Swapping residues in a minibinder against VirB7

The target is the type IV secretion system putative lipoprotein VirB7 from Christiangramia: MKKYFYLITAMLVLSSCSLDSNSEQADNIEYEIAEITGNDLPESFNFGERYTINVDYQLESDCSIYDGLYANYGGDSSQGRRQVYISAFAKVSTSSSCDDTAPGEEGTDSLNITISESGSYTFYFLTGEVAGEPIYDEVVVPVNEPGTGA

The starting binder has 68 residues: QNEIYYMPPEALNYLILYLRYLRSKEFKSLSDEEKKKIKKKFRKIFAEYFGEFEEFFRDLGLRFFPVQ

Co-folded model of the target and the binder:
């Protein structure tokens, strides 16, 4: 809570402040969220198995260049390690030959996960944002324990 | 291919807010000097609150928080 409040306040302060410019600006690369549009998560995981999860994306326009798929755990507890946040990003091309009104690339990337926790996994796929607040598509995948239903 | 890295979701929320700001008309209307100062300030704030996750953001952060 306190960190989000500080971050919001810091953004407002930055809009009102002029500061020292003792470093060079080397590039002007713009980044944007690449919308995640699909996944191939199974109906359940088997404990101890490794899975490759394919993740589909849709870029905003012909000027968008896919940059990568990123994943992080929600925390370092058993519960947190079962919360998997997945996001995709793209760069915006500065080329005058691209058409920012034309449909962007559709594609697929992947990540690997080894199922080492008991209990359901929750995947949070970043699909967009509203006023800086992320929008997630949530998928819950239960885990089959050895000797419990296998 | 990609490894799953431990990070609290608050760090991702900060990155999203930053990227949204960088695309705003307010930011784009600034001089190159002012843009550099603001990017440097965001990087310092990020390091203060999320420094323990620096490895993850080193890969992403070099693309989103250019070296000054």
């Amino acid at each position: 809570m306190k960190k989000y409040f500080y971050l919001i306040t810091a953004m407002l302060v930055l809009s009102s402040c002029s500061l020292d410019s003792n470093s060079e600006q080397a590039d002007n690369i713009e980044y944007e969220i690449a919308e995640i549009t699909g996944n191939d998560l199974p109906e359940s995981f088997n404990f101890g198995e490794r899975y490759t999860i394919n993740v589909d994306y849709q870029l905003e326009s012909d000027c968008s260049i896919y940059d990568g798929l990123y994943a992080n755990y929600g925390g370092d507890s058993s519960q947190g390690r079962r919360q998997v946040y997945i996001s995709a990003f793209a760069k915006v091309s500065t080329s005058s030959s691209c058409d920012d009104t034309a449909p962007g690339e559709e594609g697929t990337d992947s990540l690997n996960i080894t199922i080492s926790e008991s209990g359901s996994y929750t995947f949070y796929f970043l699909t967009g944002e509203v006023a800086g607040e992320p929008i997630y598509d949530e998928v819950v995948v239960p885990v089959n324990e050895p000797g419990t239903g296998a | 291919q990609n490894e799953i890295y431990y990070m609290p979701p608050e760090a991702l929320n900060y990155l999203i807010l930053y990227l949204r700001y960088l695309r705003s008309k307010e930011f784009k209307s600034l001089s190159d000097e002012e843009k550099k100062k603001i990017k440097k300030k965001f990087r310092k704030i990020f390091a203060e609150y999320f420094g323990e996750f620096e490895e993850f953001f080193r890969d992403l952060g070099l693309r989103f928080f250019p070296v000054q």

The site spans target strands bearing Tyr31, Tyr73 and Phe89, neighbouring loops and an N-terminal helix. Every structure and binding verdict here comes from computation, not experiment. Each trial makes swaps in the reference, the best binder so far.

1. Is p.Tyr14Leu + p.Arg23Phe + p.Pro66Thr, two swaps in helix 1 and one in the tail, bad news for binding? The start has no reliable pose from which to read contacts. Yes, predicted binding suffers. The variant cannot be placed either, so the cause is unclear.

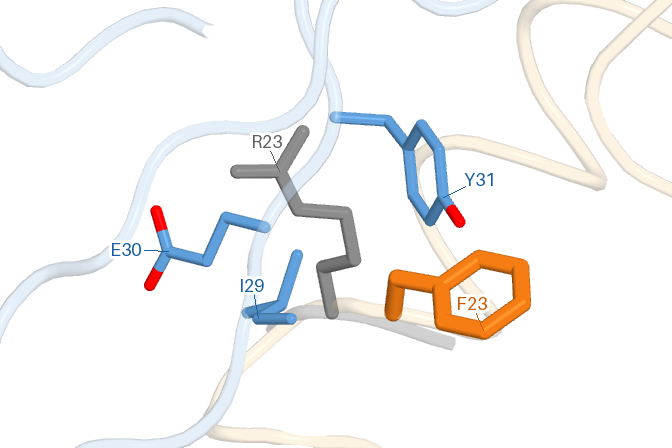
The p.Arg23Phe swap in overlaid binders, with the old side chain gray, the new one orange and target Ile29, Glu30 and Tyr31 blue. Dashes in these pictures mark polar contacts in a single prediction; the text follows the consensus of the predictions, so the two can differ.

2. Is p.Ile16Tyr + p.Lys41Arg + p.Leu60Asn, in helices 1, 3 and 4, a tighter or a looser binder than the reference? Looser, by prediction. Neither design docks convincingly, leaving no contacts to explain it.

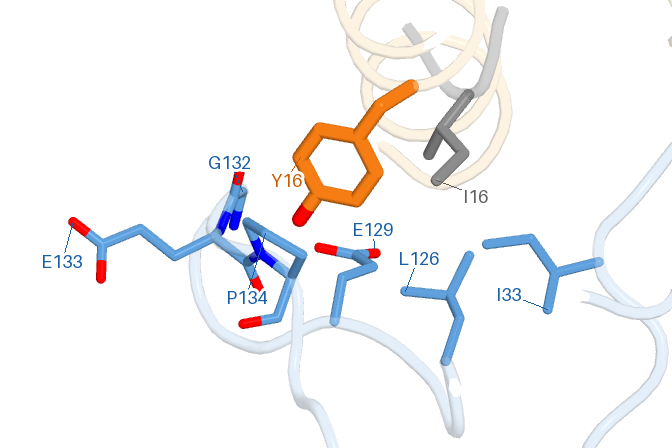
The p.Ile16Tyr swap near target Ile33, Leu126 and Pro134.

3. Does p.Glu10Trp + p.Lys41Trp + p.Phe64Met, in the same three helices, retain less affinity? Yes, it is expected to retain less. With two bulky tryptophans added, the pose remains uncertain.

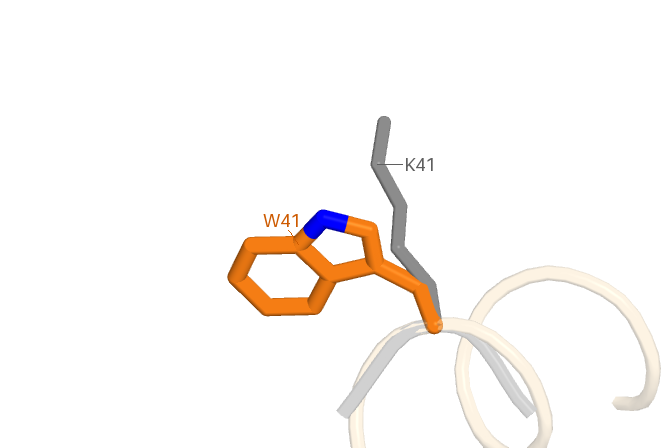
The p.Lys41Trp swap in overlay, with no target residue close enough to draw.

4. Would p.Gln1Gly, at the binder's N-terminus, make it better? Probably, yes: predicted binding improves, and this becomes the reference. A credible pose appears, with Gly1 grazing target Asn112. That contact explains little, but glycine's flexibility may help the opening loop settle.

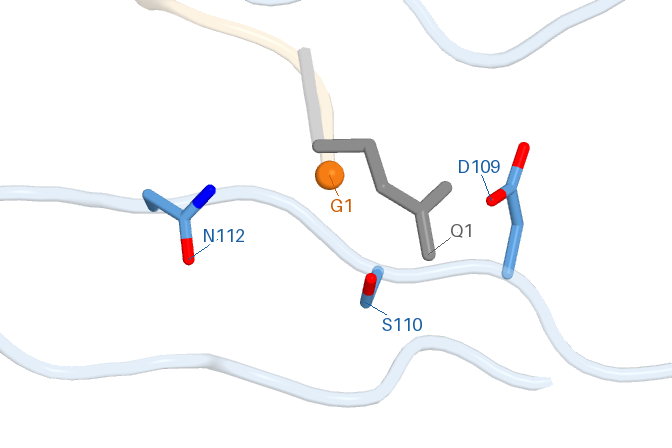
The p.Gln1Gly swap beside target Asp109, Ser110 and Asn112.

5. Does p.Glu3Tyr + p.Pro8Ile + p.Lys28Arg make a weaker binder? In the opening loop, Glu3 brushes target Ala71 and Pro8 has no regular partner; helix 2's Lys28 forms a salt bridge with target Glu30. Yes, far weaker in the model. The pose becomes unreliable, perhaps because proline's rigidity organizes the entry to helix 1, though any of the swaps could be responsible.

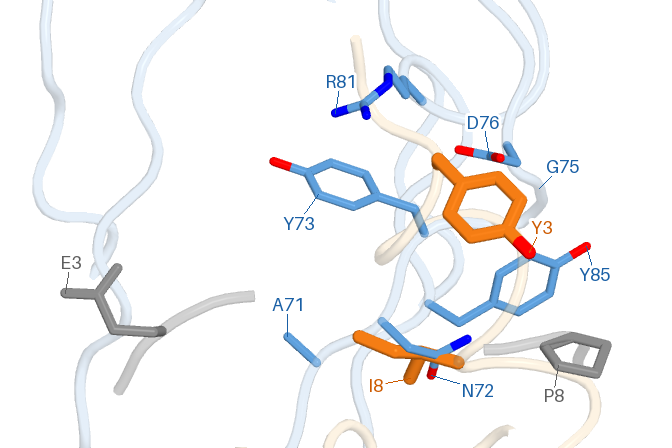
The p.Glu3Tyr + p.Pro8Ile swaps overlaid near target Ala71, Tyr73 and Tyr85.

6. Would p.Ile4Val + p.Tyr49Lys strengthen the grip? Ile4 nestles against target Ala71, Asn72, Tyr73 and Ile113, and helix 3's Tyr49 against target Lys3, Tyr4 and Leu7. No, the predicted grip weakens. No dependable pose remains, plausibly because both swaps remove packing surface.

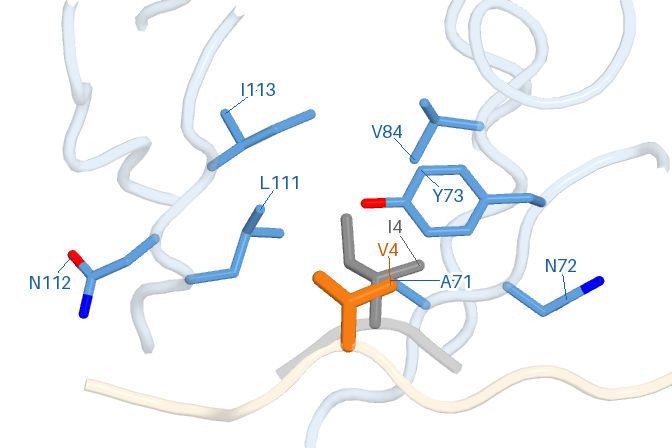
The p.Ile4Val swap among target Ala71, Tyr73 and Ile113.

7. Is p.Tyr5His + p.Asn13Ser + p.Gln68Asn bad news? Tyr5 shares a backbone hydrogen bond with target Tyr73, Asn13 rests on target Pro134, and terminal Gln68 skims target Glu24. Yes, modelled binding suffers. The variant's placement is too uncertain to identify a culprit.

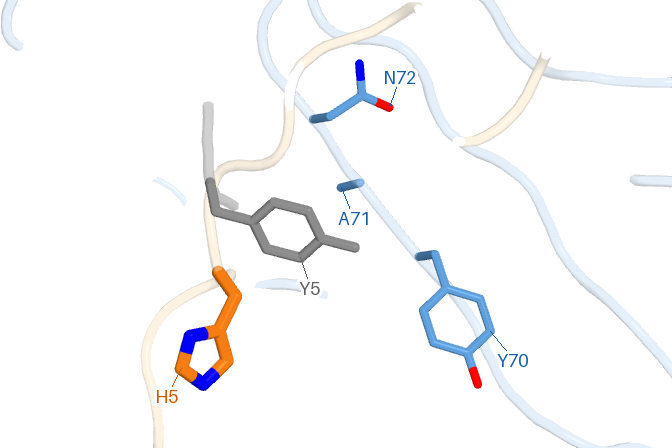
The p.Tyr5His swap overlaid near target Tyr70, Ala71 and Asn72.

8. Does p.Pro8Met + p.Glu10Arg + p.Leu60Met bind more tightly or more loosely? Pro8 lacks a lasting contact, Glu10 meets target Tyr4, and Leu60 leans on target Tyr70. Much more loosely, by prediction. Docking again becomes doubtful with Pro8 replaced, suggesting a structural role, although neither trial isolates it.

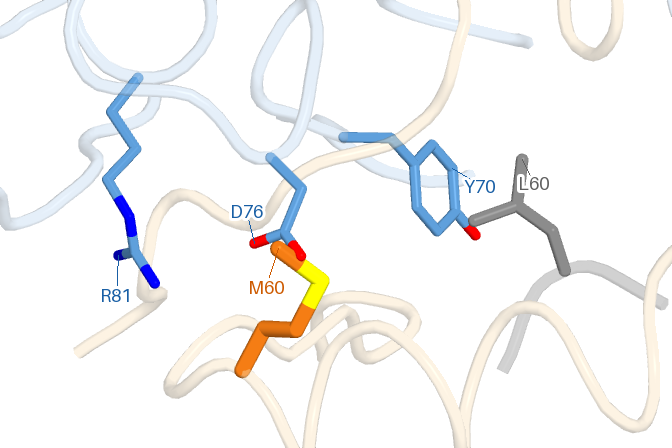
The p.Leu60Met swap overlaid near target Tyr70, Asp76 and Arg81.

9. Does p.Ile16Val + p.Leu19Ile retain less affinity? On helix 1, Ile16 touches target Ile33, Leu126, Glu129, Gly132 and Pro134, while Leu19 touches target Tyr31 and Phe89. No, it is predicted to hold more, and becomes the reference. Val16 keeps all but target Gly132, and Ile19 adds target Glu32. The pose shifts, and binder Arg23 gains a salt bridge with target Glu30. Reshaping this hydrophobic face probably seats the helix better.

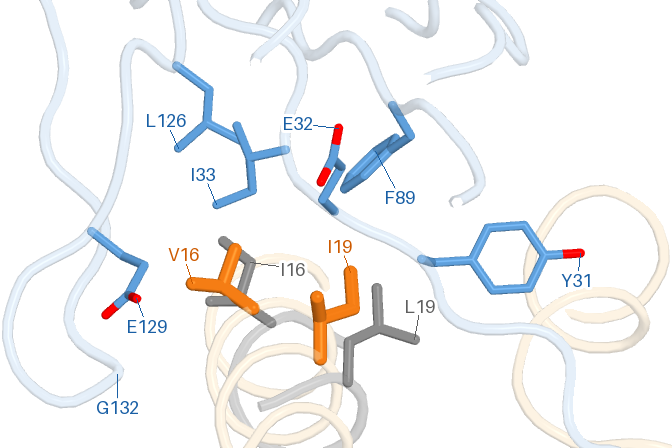
The p.Ile16Val + p.Leu19Ile swaps against target Tyr31, Ile33, Phe89 and Leu126.

10. Would p.Arg20Ile + p.Ile38Arg + p.Lys41Arg make the binder better? Helix 1's Arg20 pairs its charge with target Glu129; in helix 3, Ile38 grazes target Leu14 and Lys41 meets target Val13. Probably not; the prediction looks worse. Ile20 contacts target Ile33, Glu129 and Gly132 without a salt bridge, the new arginines find little to hold, and binder Val16 loses target Leu126. Any of these losses might matter.

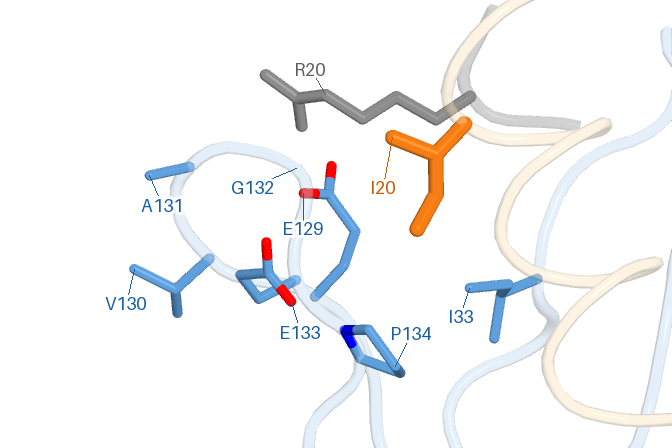
The p.Arg20Ile swap beside target Ile33, Glu129 and Gly132.

11. Does p.Lys36Ala + p.Lys39Arg + p.Arg43Lys, all in helix 3, make a weaker binder? Lys36 lies against target Glu24, Lys39 hydrogen-bonds to target Asp27's backbone, and Arg43 has no settled partner. Not weaker, just about equivalent as modelled. Ala36 only skims target Glu24, Arg39 meets target Asn28, and Lys43 stays free, so the old contacts seem dispensable.

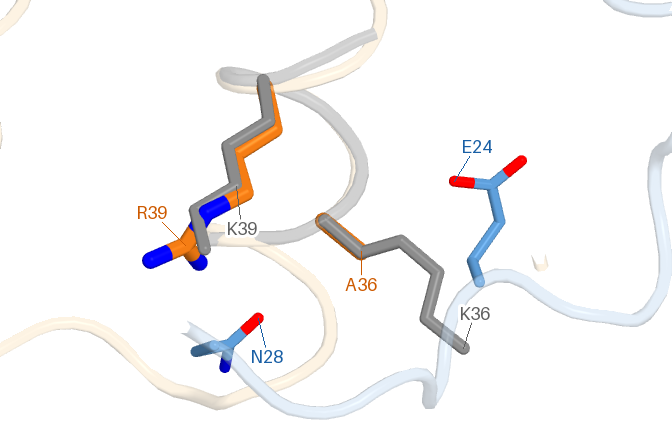
The p.Lys36Ala + p.Lys39Arg swaps overlaid near target Glu24 and Asn28.

12. Would p.Asn13Ser + p.Arg20Ala + p.Gln68Asn strengthen the grip? Asn13 rests on target Pro134, Arg20 bridges to target Glu129 and touches Ala131 nearby, and Gln68 is unengaged. Yes, predicted binding strengthens greatly, giving a new reference. Ser13 and Ala20 still touch target Pro134 and Glu129 respectively, and Asn68 brushes target Glu24. Binder Glu10, Leu12 and Ile45 gain contacts with target Tyr4, Tyr85 and Met11. A small residue at 20 may ease seating: the other two swaps also appear in unsuccessful trial 7, though in a different background.

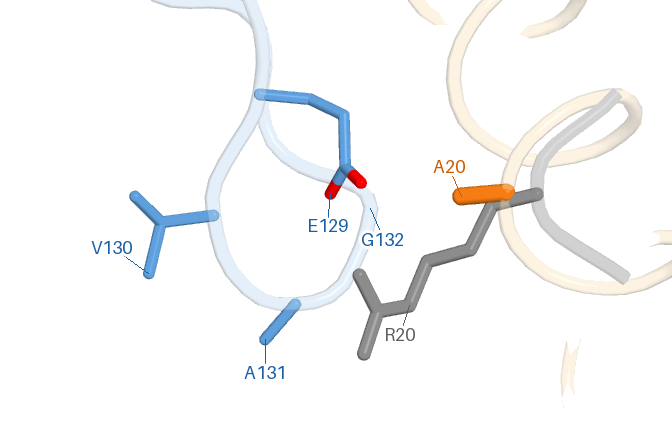
The p.Arg20Ala swap beside target Glu129 and Ala131.

13. Is p.Tyr5His + p.Leu17Phe + p.Pro66Ala bad news? Tyr5 pairs its backbone with target Ala71 and Tyr73, Leu17 meets target Gly132, and Pro66 grazes target Asp27. No, the prediction is neutral news, and the reference stays. Phe17 adds target Ala10, His5 keeps only the bond to target Tyr73, and binder Asn2 loses its bond to target Ser110. Gains and losses may cancel.

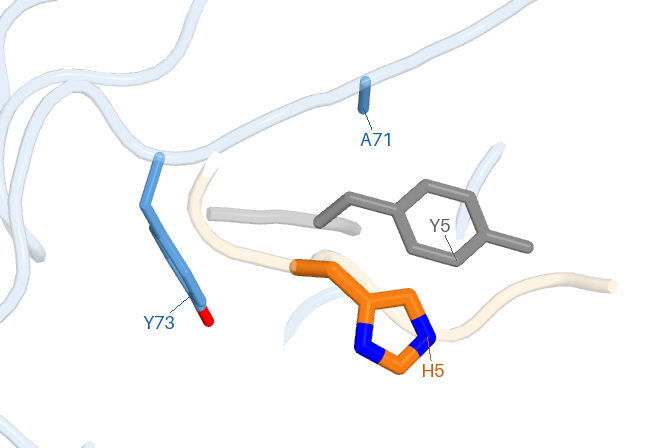
The p.Tyr5His swap alongside target Ala71 and Tyr73.

14. Is p.Ala20Asn + p.Pro66Tyr tighter or looser? Ala20 sits against target Glu129, and Pro66 skims target Asp27. Looser, as computed. Tyr66 finds no stable partner, while Asn20 extends to target Gly132, as Ile20 does in trial 10. This fits a preference for a small side chain without proving it.

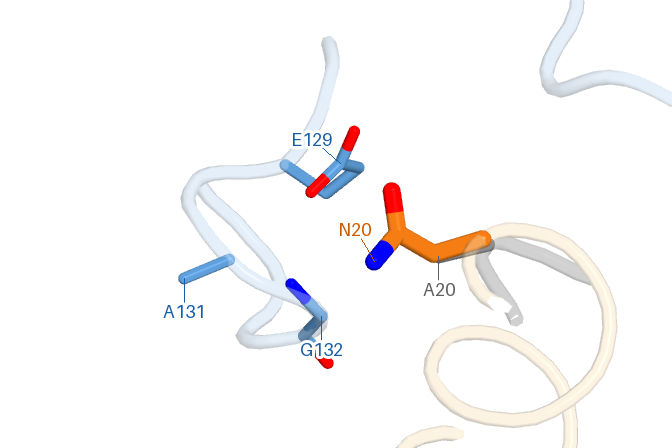
The p.Ala20Asn swap near target Glu129, Ala131 and Gly132.

15. Does p.Ile4Phe + p.Pro9Leu + p.Tyr14Leu retain less affinity? Ile4 fits against target Ala71, Asn72, Tyr73, Leu111 and Ile113; Pro9 meets target Gly74 and Tyr85; Tyr14 is unengaged. Yes, far less is predicted. In a shifted pose, Phe4 keeps only target Ala71 and Leu111, and Leu9 only target Tyr85. The ring may fit poorly, or losing proline may disturb the start of helix 1.

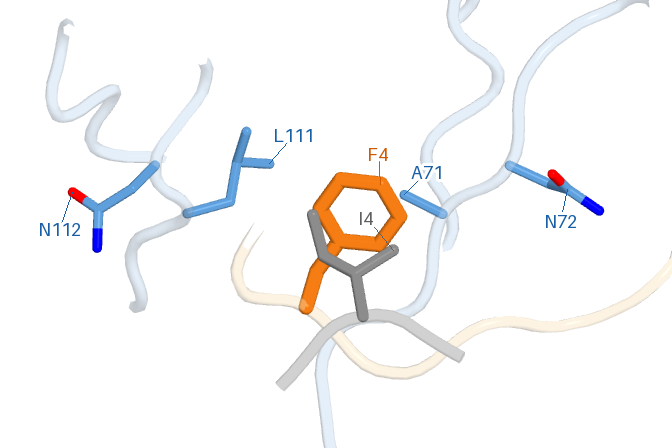
The p.Ile4Phe swap overlaid near target Ala71, Asn72 and Leu111.

16. Would p.Val16Thr + p.Arg23His + p.Phe42Lys improve the binder? Val16 touches target Ile33, Leu126, Glu129 and Pro134; Arg23 forms salt bridges with target Glu30, Glu32 and Glu60; Phe42 has no regular target partner. Probably not; the prediction looks far worse. No trustworthy pose survives. Threonine's hydroxyl likely suits the largely greasy patch poorly, and mostly uncharged histidine is an unlikely substitute for arginine among three acids.

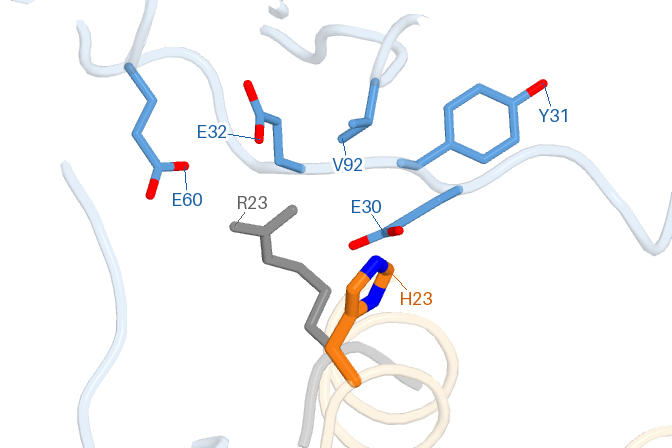
The p.Arg23His swap overlaid near target Glu30, Glu32 and Glu60.

17. Does p.Tyr6Asn + p.Leu17Phe + p.Leu60Ile make a weaker binder? Tyr6 lies on target Tyr73 and Gly75, Leu17 on target Gly132, and Leu60 on target Tyr70. Not weaker; predicted stronger, in fact, and it becomes the reference. Asn6 hydrogen-bonds to target Asp76, Phe17 adds target Ala10, and Ile60 keeps target Tyr70. Binder Tyr21 and Lys37 also reach target Leu14 and Asp20. Together these gains presumably outweigh the contacts lost elsewhere.

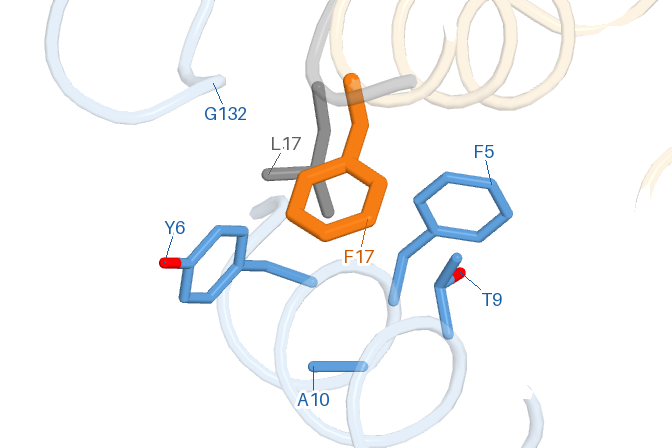
The p.Leu17Phe swap near target Thr9, Ala10 and Gly132.

18. Would p.Leu12Asn + p.Ser13Met + p.Val16Phe strengthen the grip? Leu12 nestles against target Tyr85, Ser87 and Tyr136, Ser13 brushes target Gly132 and Pro134, and Val16 occupies the patch around target Ile33. No, the modelled grip weakens sharply. Asn12 trades its packing for a hydrogen bond to target Asn72, and Met13 makes only glancing contacts. Phe16 reaches target Phe89, which binder Leu15 loses. Lost hydrophobic packing and crowding are both plausible causes.

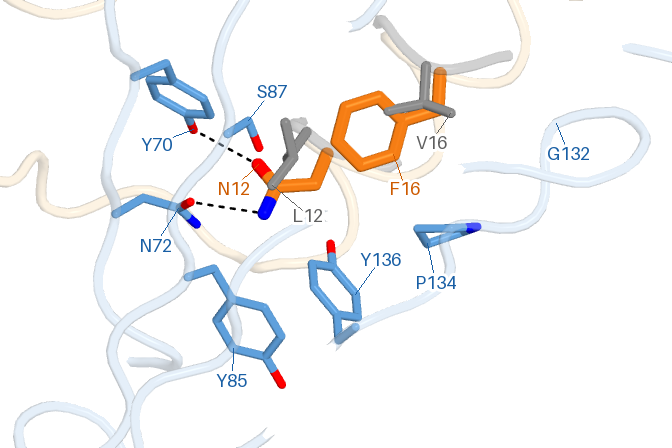
The p.Leu12Asn + p.Val16Phe swaps among target Asn72, Tyr85, Ser87 and Pro134.

The best design comes from trial 17 and is predicted to bind far better than the start. It carries p.Gln1Gly + p.Tyr6Asn + p.Asn13Ser + p.Ile16Val + p.Leu17Phe + p.Leu19Ile + p.Arg20Ala + p.Leu60Ile + p.Gln68Asn.

Its sequence is: GNEIYNMPPEALSYLVFYIAYLRSKEFKSLSDEEKKKIKKKFRKIFAEYFGEFEEFFRDIGLRFFPVN

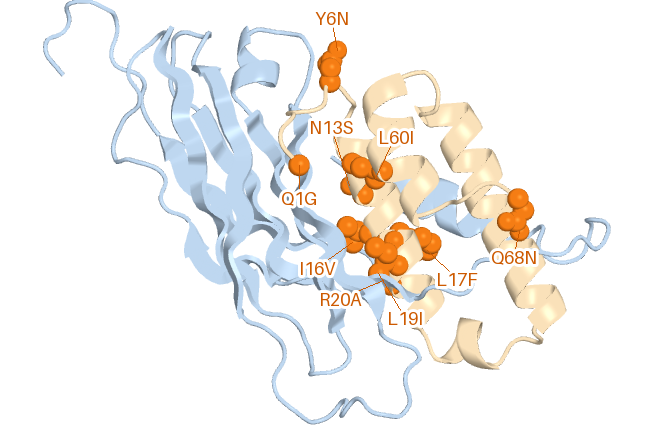
The final complex, with the target pale blue, the binder pale orange and side chains that differ from the start as orange spheres.

What does this target want from a binder? The predictions favor an aliphatic face on helix 1, with Leu12, Leu15, Val16 and Ile19 covering target Tyr85, Phe89, Ile33 and Tyr31. They also favor a small residue at binder position 20 and a positive Arg23 facing the target's glutamate cluster. In the binder's opening loop, they favor Gly1, a snug Ile4, backbone pairing at position 5 and a hydrogen-bonding Asn6. Helix 4 adds Ile60 against target Tyr70, Arg63 paired with target Asp67, and Phe64 against target Tyr31 and Phe89.

The predictions disfavor aromatic bulk at binder positions 4 and 16, polar residues at 12 and 16, and replacing Pro8, Pro9 or Arg23. These warnings all rest on combined swaps, so each remains an inference.